# A nanobody interface on a bacterial Dabb family protein

Target, a bacterial Dabb family protein (possibly one domain of it): MIRHIVSFQLLASDPAQRRAHSRELRDRLANLRDVDPGVADLEVFFDLGEDEKHWPVILVSTFSDREALERYQIHPRHRKVVAWMNDGVVAERVAVDYLLTPNIATI

Starting nanobody (VHH): EVQLQESGGGLVQAGGSLRLSCAASGRTSSIAAMGWFRQAPGKEREFVAEIIWSNGNTYYADSVKGRFTISRDNAKNTVYLQMNSLKPEDTAVYYCAAKVRRRGGIDYWGQGTQVTVSS

A model of the two together, with the target as the first chain:
């Protein structure tokens, strides 16, 4: 399984607009949960807002394999969310992909 | 390496109008948003208005909606704040601000211009 984590920085300066964009980003990303059967988990969380160096929104998702992650990323609904992000909402994003080690019980 | 120069502040009576200007110079191609903040004595700096460079979207603090309008002149890298129906509560130092892409906070500030609204 592959874990896909993305942190998002927002562009707007208005605190009310930042909260609105955070909620909409969460909702749009959460709607991608069913675009492929290989999406094992997909959750969006908000930063506590206590440190100005922290980024406000994080996506934590898990995919069955590399092919599932690739299908998710090229999916038309995902591309539509990215287009919305790039239109004055998200200032920057950084991502990490890593392999999950299954918790295998010893016989 | 972006410089911001504000102008247009002053003294005005309640109900009056002022127009602030902010000209950006230097490496302006990286600007993603410009806007205005204000700071009254003894208070924290607060958001007033912002314009997003890529799509022209504008955002306003609730306290100024319907009275203030932010606009831009693309050819001059200049933003304007039209302030109508001014109130004594609008008295503050007004700061121009610019964001570049890849950052979340305000990257550049102007020196500030005083706006004083007399009752």
């Amino acid at each position: 399984m592959i874990r896909h984590i993305v942190s998002f920085q927002l562009l707007a300066s208005d605190p009310a607009q930042r909260r609105a964009h955070s909620r909409e980003l969460r909702d749009r990303l959460a709607n991608l949960r069913d675009v492929d059967p290989g999406v094992a988990d997909l959750e969006v969380f908000f930063d506590l807002g206590e440190d100005e160096k922290h980024w406000p929104v994080i996506l934590v998702s898990t995919f069955s394999d590399r092919e599932a992650l690739e299908r998710y990323q090229i999916h038309p609904r995902h591309r539509k969310v990215v287009a919305w992000m790039n239109d004055g909402v998200v200032a920057e994003r950084v991502a990490v992909d890593y392999l999950l080690t299954p918790n295998i019980a010893t016989i | 390496e972006v410089q911001l120069q504000e102008s247009g502040g002053g003294l005005v009576q309640a109900g009056g109008s002022l127009r602030l200007s902010c000209a950006a110079s230097g490496r302006t191609s990286s600007i993603a948003a410009m806007g205005w903040f204000r700071q009254a004595p003894g208070k924290e700096r607060e958001f007033v208005a912002e314009i997003i460079w890529s799509n022209g979207n504008t955002y306003y603090a609730d306290s100024v909606k319907g009275r203030f309008t932010i606009s831009r002149d693309n050819a001059k890298n200049t933003v304007y704040l039209q302030m109508n129906s001014l109130k004594p509560e609008d008295t503050a130092v007004y700061y121009c601000a610019a964001k570049v892409r890849r950052r979340g906070g305000i990257d550049y500030w102007g020196q500030g211009t005083q706006v004083t609204v007399s009752s």

The site takes in the target's L11–D14 loop, the helix that follows it, a second loop around D87 and G88, and strand residues including Q9, A91 and E92. Numbering runs sequentially along each chain rather than following an antibody scheme.

All structures and outcomes here come from computation, and none is measured. Mutations are always in the binder. Each variant is built on and compared with the baseline, the best design up to that point.

## The edges of the site

N55S changes a CDR2 asparagine that hydrogen bonds to target D87, including its backbone. After N55S, the binder is predicted to lose a great deal of affinity, and it has no reliable pose. Serine is polar but shorter, and probably cannot reproduce the bonds made by the amide.

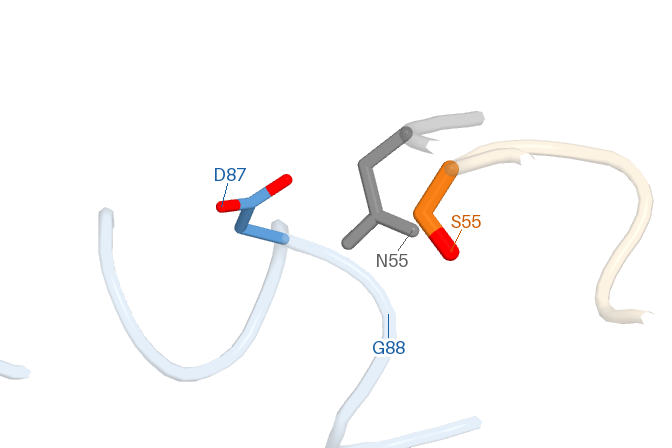
N55S near target D87 and G88, with the old side chain gray, the new one orange and target residues blue. Only one of the repeated predictions is pictured each time, with dashes for its possible hydrogen bonds; the discussion ignores those that don't recur across predictions.

Y59R replaces a CDR2 tyrosine resting against target A12 and Q17. In the model, this mutant looks like a large step backward, with its placement uncertain. A flexible, charged chain is likely a poor substitute for a flat ring, particularly with target R18 in the vicinity.

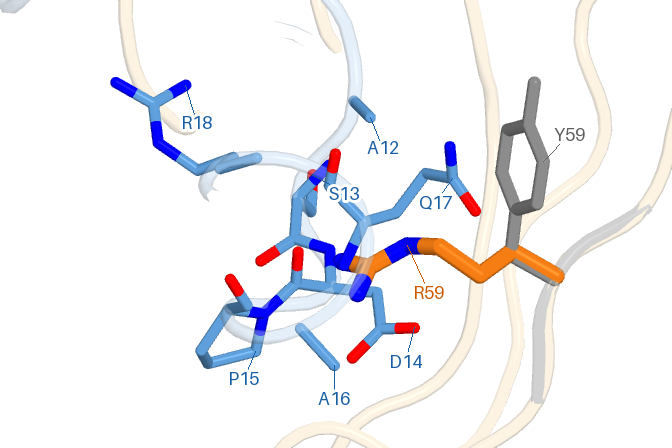
Y59R laid onto the earlier design's pose, with target A12 through R18.

R102L alters a CDR3 arginine that lies against target E92. Following R102L, the binder is expected to bind about as strongly as before. Leucine only grazes target A91 and E92, while binder A33 gains contact with target L11. The positive charge seems dispensable despite its acidic neighbor. The starting design remains the baseline.

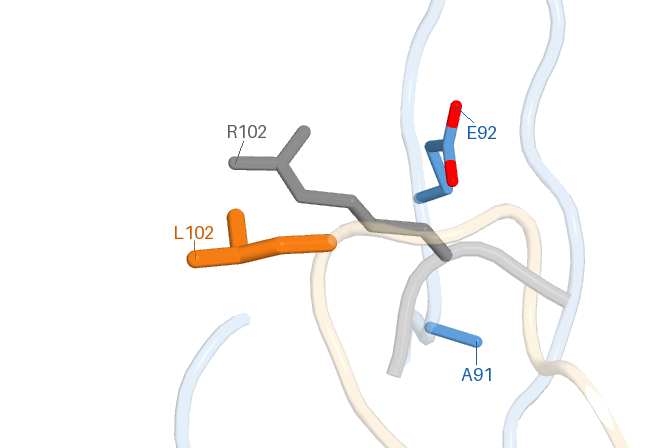
R102L beside target A91 and E92.

## Around target A12 and S13

I106F changes a CDR3 isoleucine that just brushes target S13. The prediction is a large loss in affinity, and no dependable pose emerges. So faint a contact does not explain the result, though a rigid ring might crowd this spot or reshape CDR3.

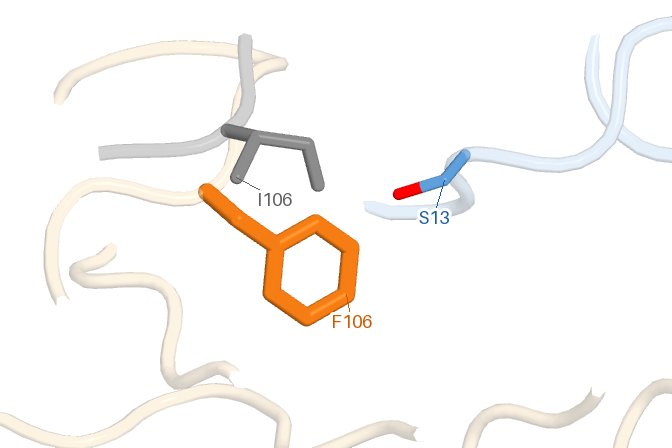
I106F near target S13.

E50H replaces a CDR2 glutamate that sits against target A12 and S13 and hydrogen bonds to S13, including its backbone. The mutant looks much worse computationally and cannot be placed with confidence. A carboxylate is well suited to accepting bonds from backbone NH and hydroxyl groups, and histidine probably cannot match its geometry.

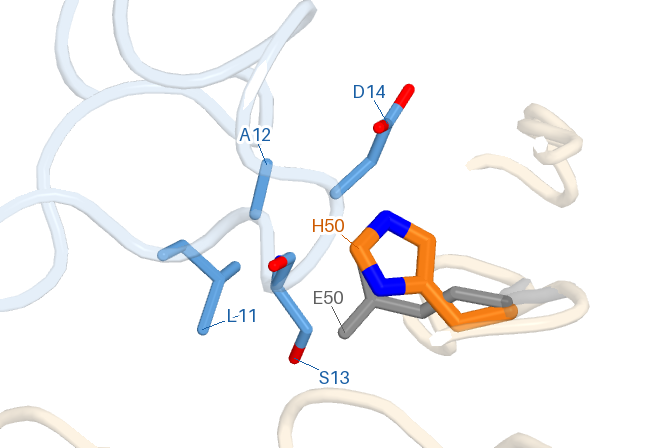
E50H laid onto the earlier design's pose, with target L11, A12, S13 and D14.

Y59R/R103Y/G104I combines the swap of the tyrosine on target A12 and Q17 with two CDR3 mutations. R103 lightly touches target Q9 and A91, and G104 lightly touches target Q9, L10 and R18. This binder is predicted to bind far more weakly, without a well-defined pose. Y59R alone is enough for such a loss, so little can be inferred about the other two.

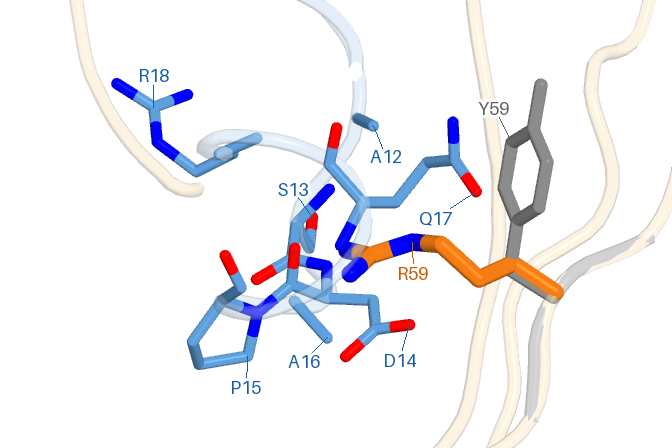
Y59R in the triple variant, laid onto the earlier design's pose, with target A12 through R18.

## CDR1 and CDR2 at the target loops

S54I changes a CDR2 serine that skims target D87 and G88. After S54I, the binder shows a large predicted gain in affinity. Isoleucine still touches lightly, now reaching target N86 as well. These contacts hardly account for the size of the gain, but a branched nonpolar side chain may cover the loop better or steady neighboring binder N55. S54I joins the baseline.

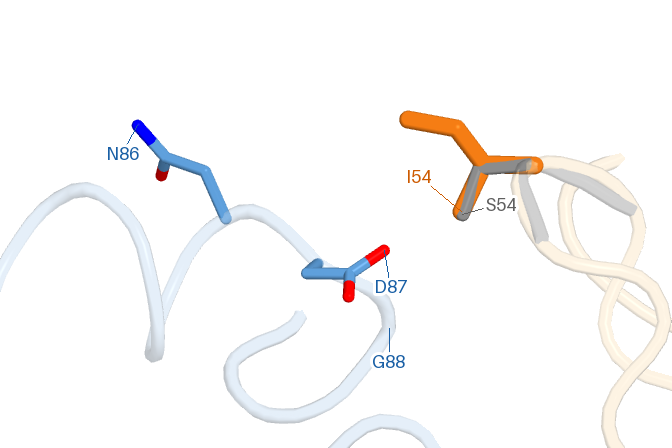
S54I beside target N86, D87 and G88.

A32G removes the methyl group of a CDR1 alanine that, in this baseline, is in slight contact with target L11. As modelled, the mutant looks like a step backward. Glycine keeps a marginal contact, and binder A33 settles against L11. The contacts give no clear reason, although glycine may loosen CDR1 in this setting.

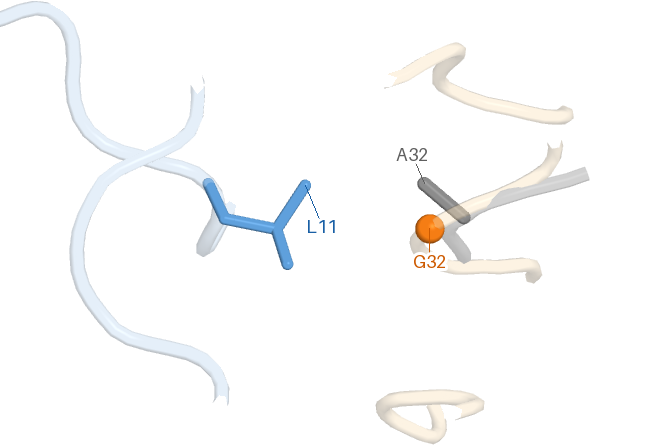
A32G near target L11.

Y59W enlarges the ring that now rests on target A12, D14 and Q17. Following Y59W, the binder is expected to bind more weakly. Tryptophan keeps D14 and Q17 but lets go of A12. Since the loss is milder than with arginine, the position seems to prefer an aromatic ring, with tyrosine the better fit.

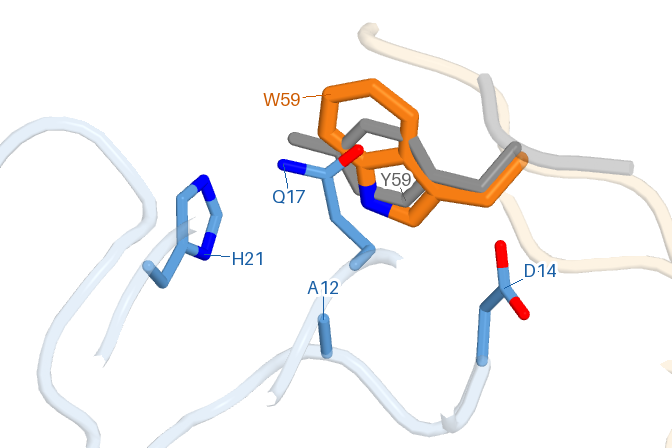
Y59W with target A12, D14, Q17 and H21.

## CDR3 and its surroundings

R102T shortens the arginine, which in this baseline leans on target A91. Predicted affinity is on a par with the baseline. Threonine takes over the A91 contact. Together with R102L, this suggests that little depends on the side chain here.

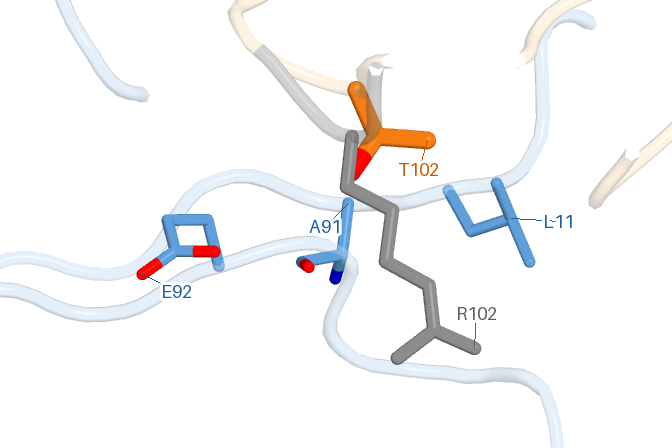
R102T with target L11, A91 and E92.

I106K puts lysine in place of the isoleucine at the fringe of target S13. The mutant looks like an improvement in the prediction. Lysine has no lasting target contact, but binder A33 now meets target L11, and the backbone of binder G104 hydrogen bonds to target E92. The benefit is probably indirect: a flexible chain that can turn toward solvent may let CDR3 settle where phenylalanine does not. The baseline becomes S54I/I106K.

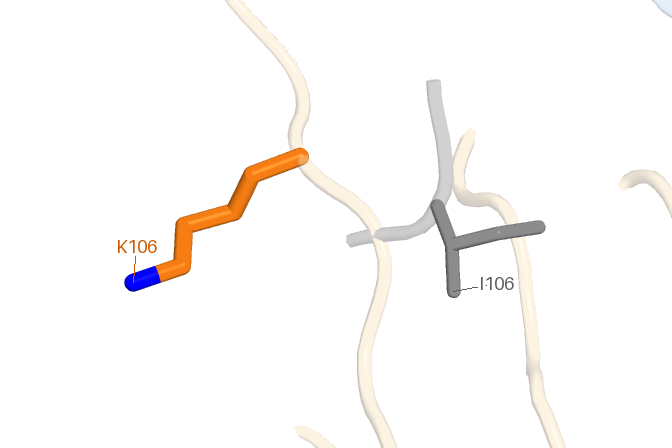
I106K with the old binder laid onto the new pose, and no target residue close enough to be drawn.

A32L/Y59R/R101K changes the alanine now lying against target L11, the tyrosine on target A12, D14 and Q17, and a CDR3 arginine with no persistent contact. Computed binding is far weaker, and the pose is unresolved. Y59R is again the likely cause, which leaves the effects of A32L and R101K unknown.

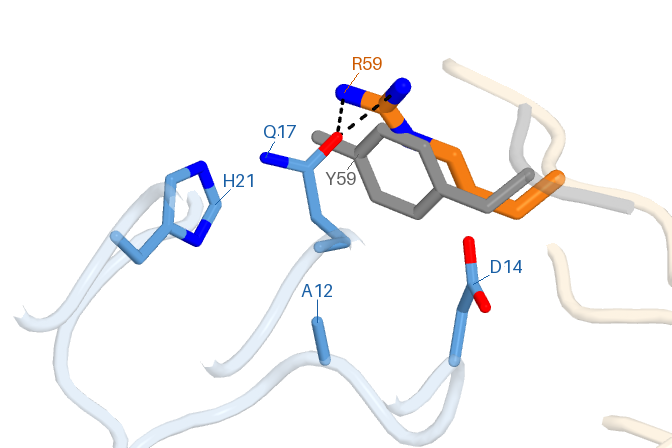
Y59R in this triple variant, with target A12, D14, Q17 and H21.

G104M adds a side chain to the glycine whose backbone bonds to target E92. After G104M, predicted affinity stays about level with the baseline. Methionine lies against target Q9 and A91, and the backbone bond is no longer seen. The new packing may simply offset that loss.

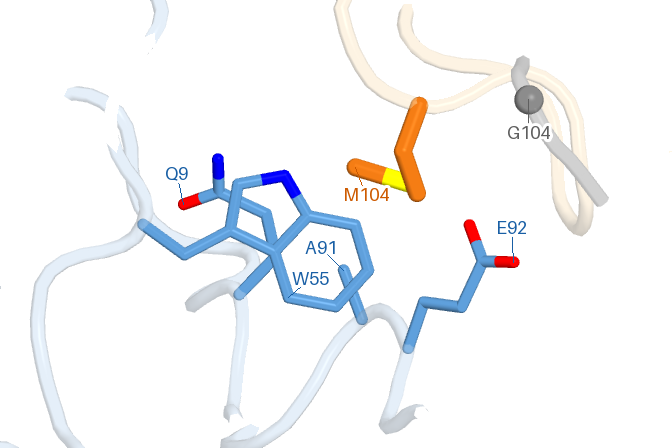
G104M with the old binder laid onto the new pose, showing target Q9, W55, A91 and E92.

G104S places a small polar group on the same E92-bonded glycine. In the model, it looks like a wash. Serine makes only glancing contact with target E92, without the backbone bond or methionine's packing. Neither interaction therefore seems decisive, and G104 stays in the baseline.

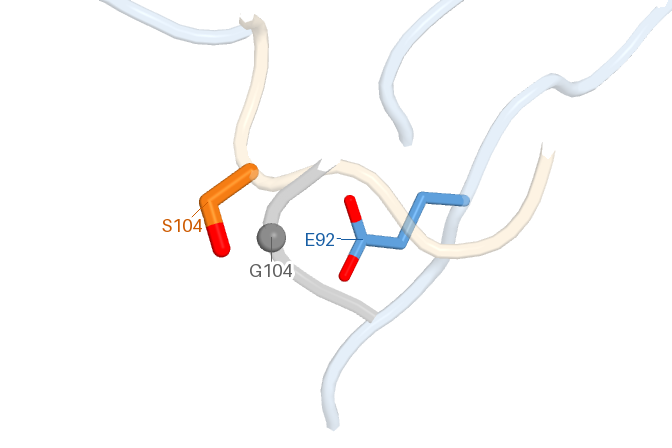
G104S near target E92.

E50S/N55T/R103N replaces the glutamate bonded to the backbone of target S13, the asparagine bonded to target D87, and an arginine that grazes target E92. Following these mutations, the binder is predicted to bind much more weakly, with no trustworthy pose. Their effects cannot be separated, but shortening both polar CDR2 contacts is a plausible cause, given the earlier losses with E50H and N55S.

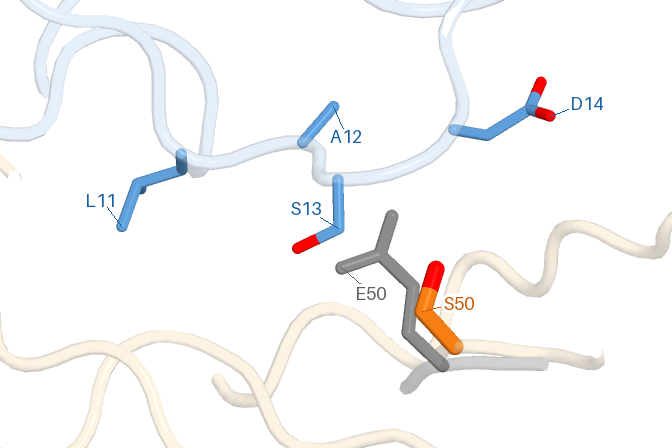
E50S in the triple variant, with target L11, A12, S13 and D14.

R103G removes the side chain of that arginine at the edge of target E92. The binder is expected to show roughly the baseline's affinity. The glycine backbone hydrogen bonds to E92, while binder K99 loses its bonds to target S13 and the L11 backbone. CDR3 appears to trade one attachment for another, and the mutation is not kept.

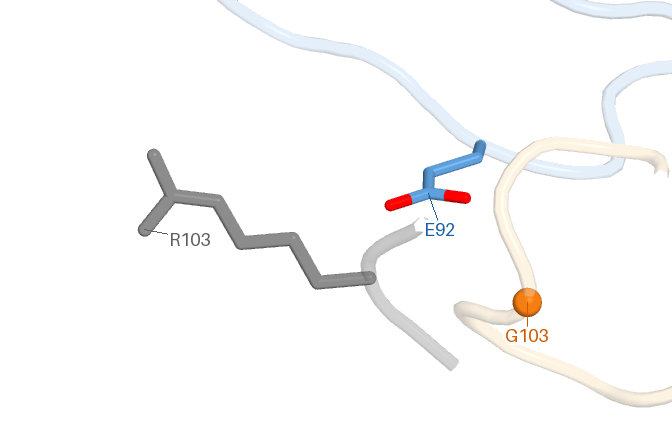
R103G with the old binder laid onto the new pose, near target E92.

## Around target L11

I52A trims a CDR2 isoleucine that presses against target L11. The mutant looks like a major setback in the prediction, and its position on the target is uncertain. Alanine is probably too short to cover the leucine, leaving a gap in the nonpolar center of the interface.

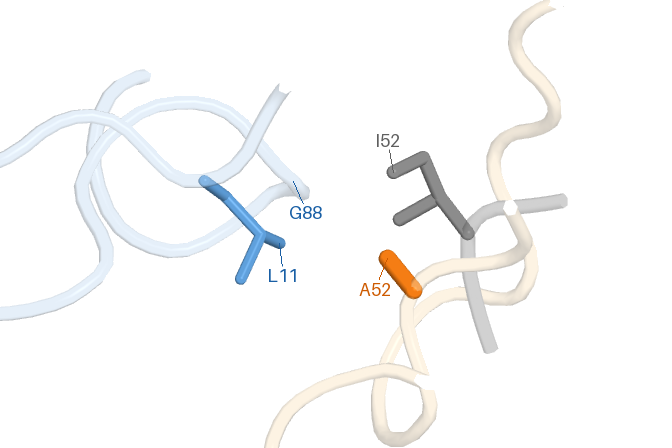
I52A with target L11 and G88.

A32G/R101L/D107K changes the alanine against target L11 and two CDR3 residues, R101 and D107, that have no stable target contact. This binder is predicted to bind more strongly. L101 now packs against target L11, G32 only brushes it, and K107 lightly touches target S13. Binder K99 gains a bond to the target L10 backbone and loses one to S13. The backbone of binder R102 bonds to that of target A91, and the backbone of binder R103 bonds to target E92.

Leucine against leucine is an appealing explanation, especially as A32G alone is unfavorable on an earlier baseline. No variant isolates R101L or D107K, however, so the gain belongs to the combination. All three are carried forward.

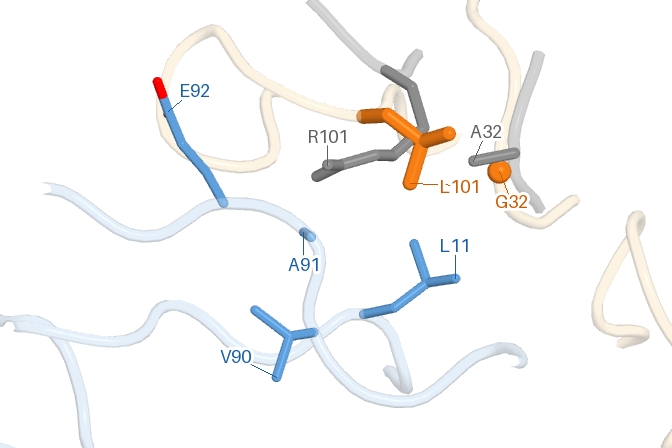
R101L and A32G with target L11, V90, A91 and E92.

## The best design

The best design is A32G/S54I/R101L/I106K/D107K, predicted to bind far better than the start and modelled with a confident interface.

Its sequence: EVQLQESGGGLVQAGGSLRLSCAASGRTSSIGAMGWFRQAPGKEREFVAEIIWINGNTYYADSVKGRFTISRDNAKNTVYLQMNSLKPEDTAVYYCAAKVLRRGGKKYWGQGTQVTVSS

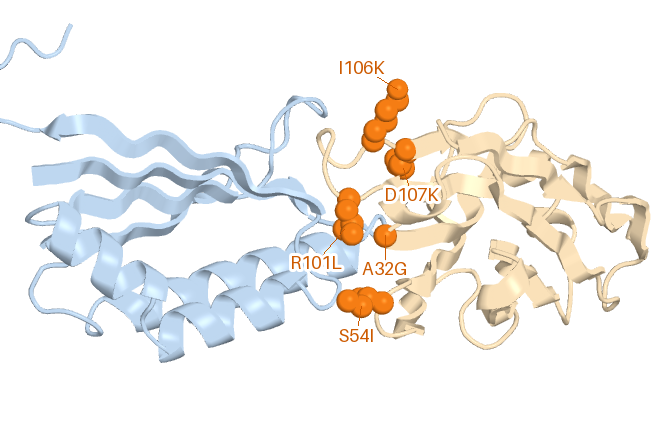
The whole final complex, with the target pale blue, the binder pale orange and side chains that differ from the start as orange spheres.

## What the target wants

The predictions favor a nonpolar surround for target L11, supplied by binder A33, I52, L101 and the chain of K99. I52 appears to need its bulk. Along the same target loop, they favor glutamate at binder position 50 to bond with the S13 and D14 backbone, and tyrosine at 59 to cover A12, D14 and Q17. Framework residues F37 and F47 also pack on this loop, and K99 bonds to the L10 and L11 backbone despite the like charge of nearby target R18, but none of these three is varied.

At target D87, the predictions favor binder N55 for hydrogen bonding, with nonpolar I54 alongside. Near target Q9, A91 and E92, binder positions 102–104 bond through their backbone in the best design and tolerate every single substitution tried. At binder position 106, flexible lysine is preferred even without a direct contact.

The changes to avoid, by these predictions, are shrinking I52 or N55, replacing E50, putting arginine or tryptophan at 59, and putting phenylalanine at 106. A32G is supported only in combination with R101L and D107K.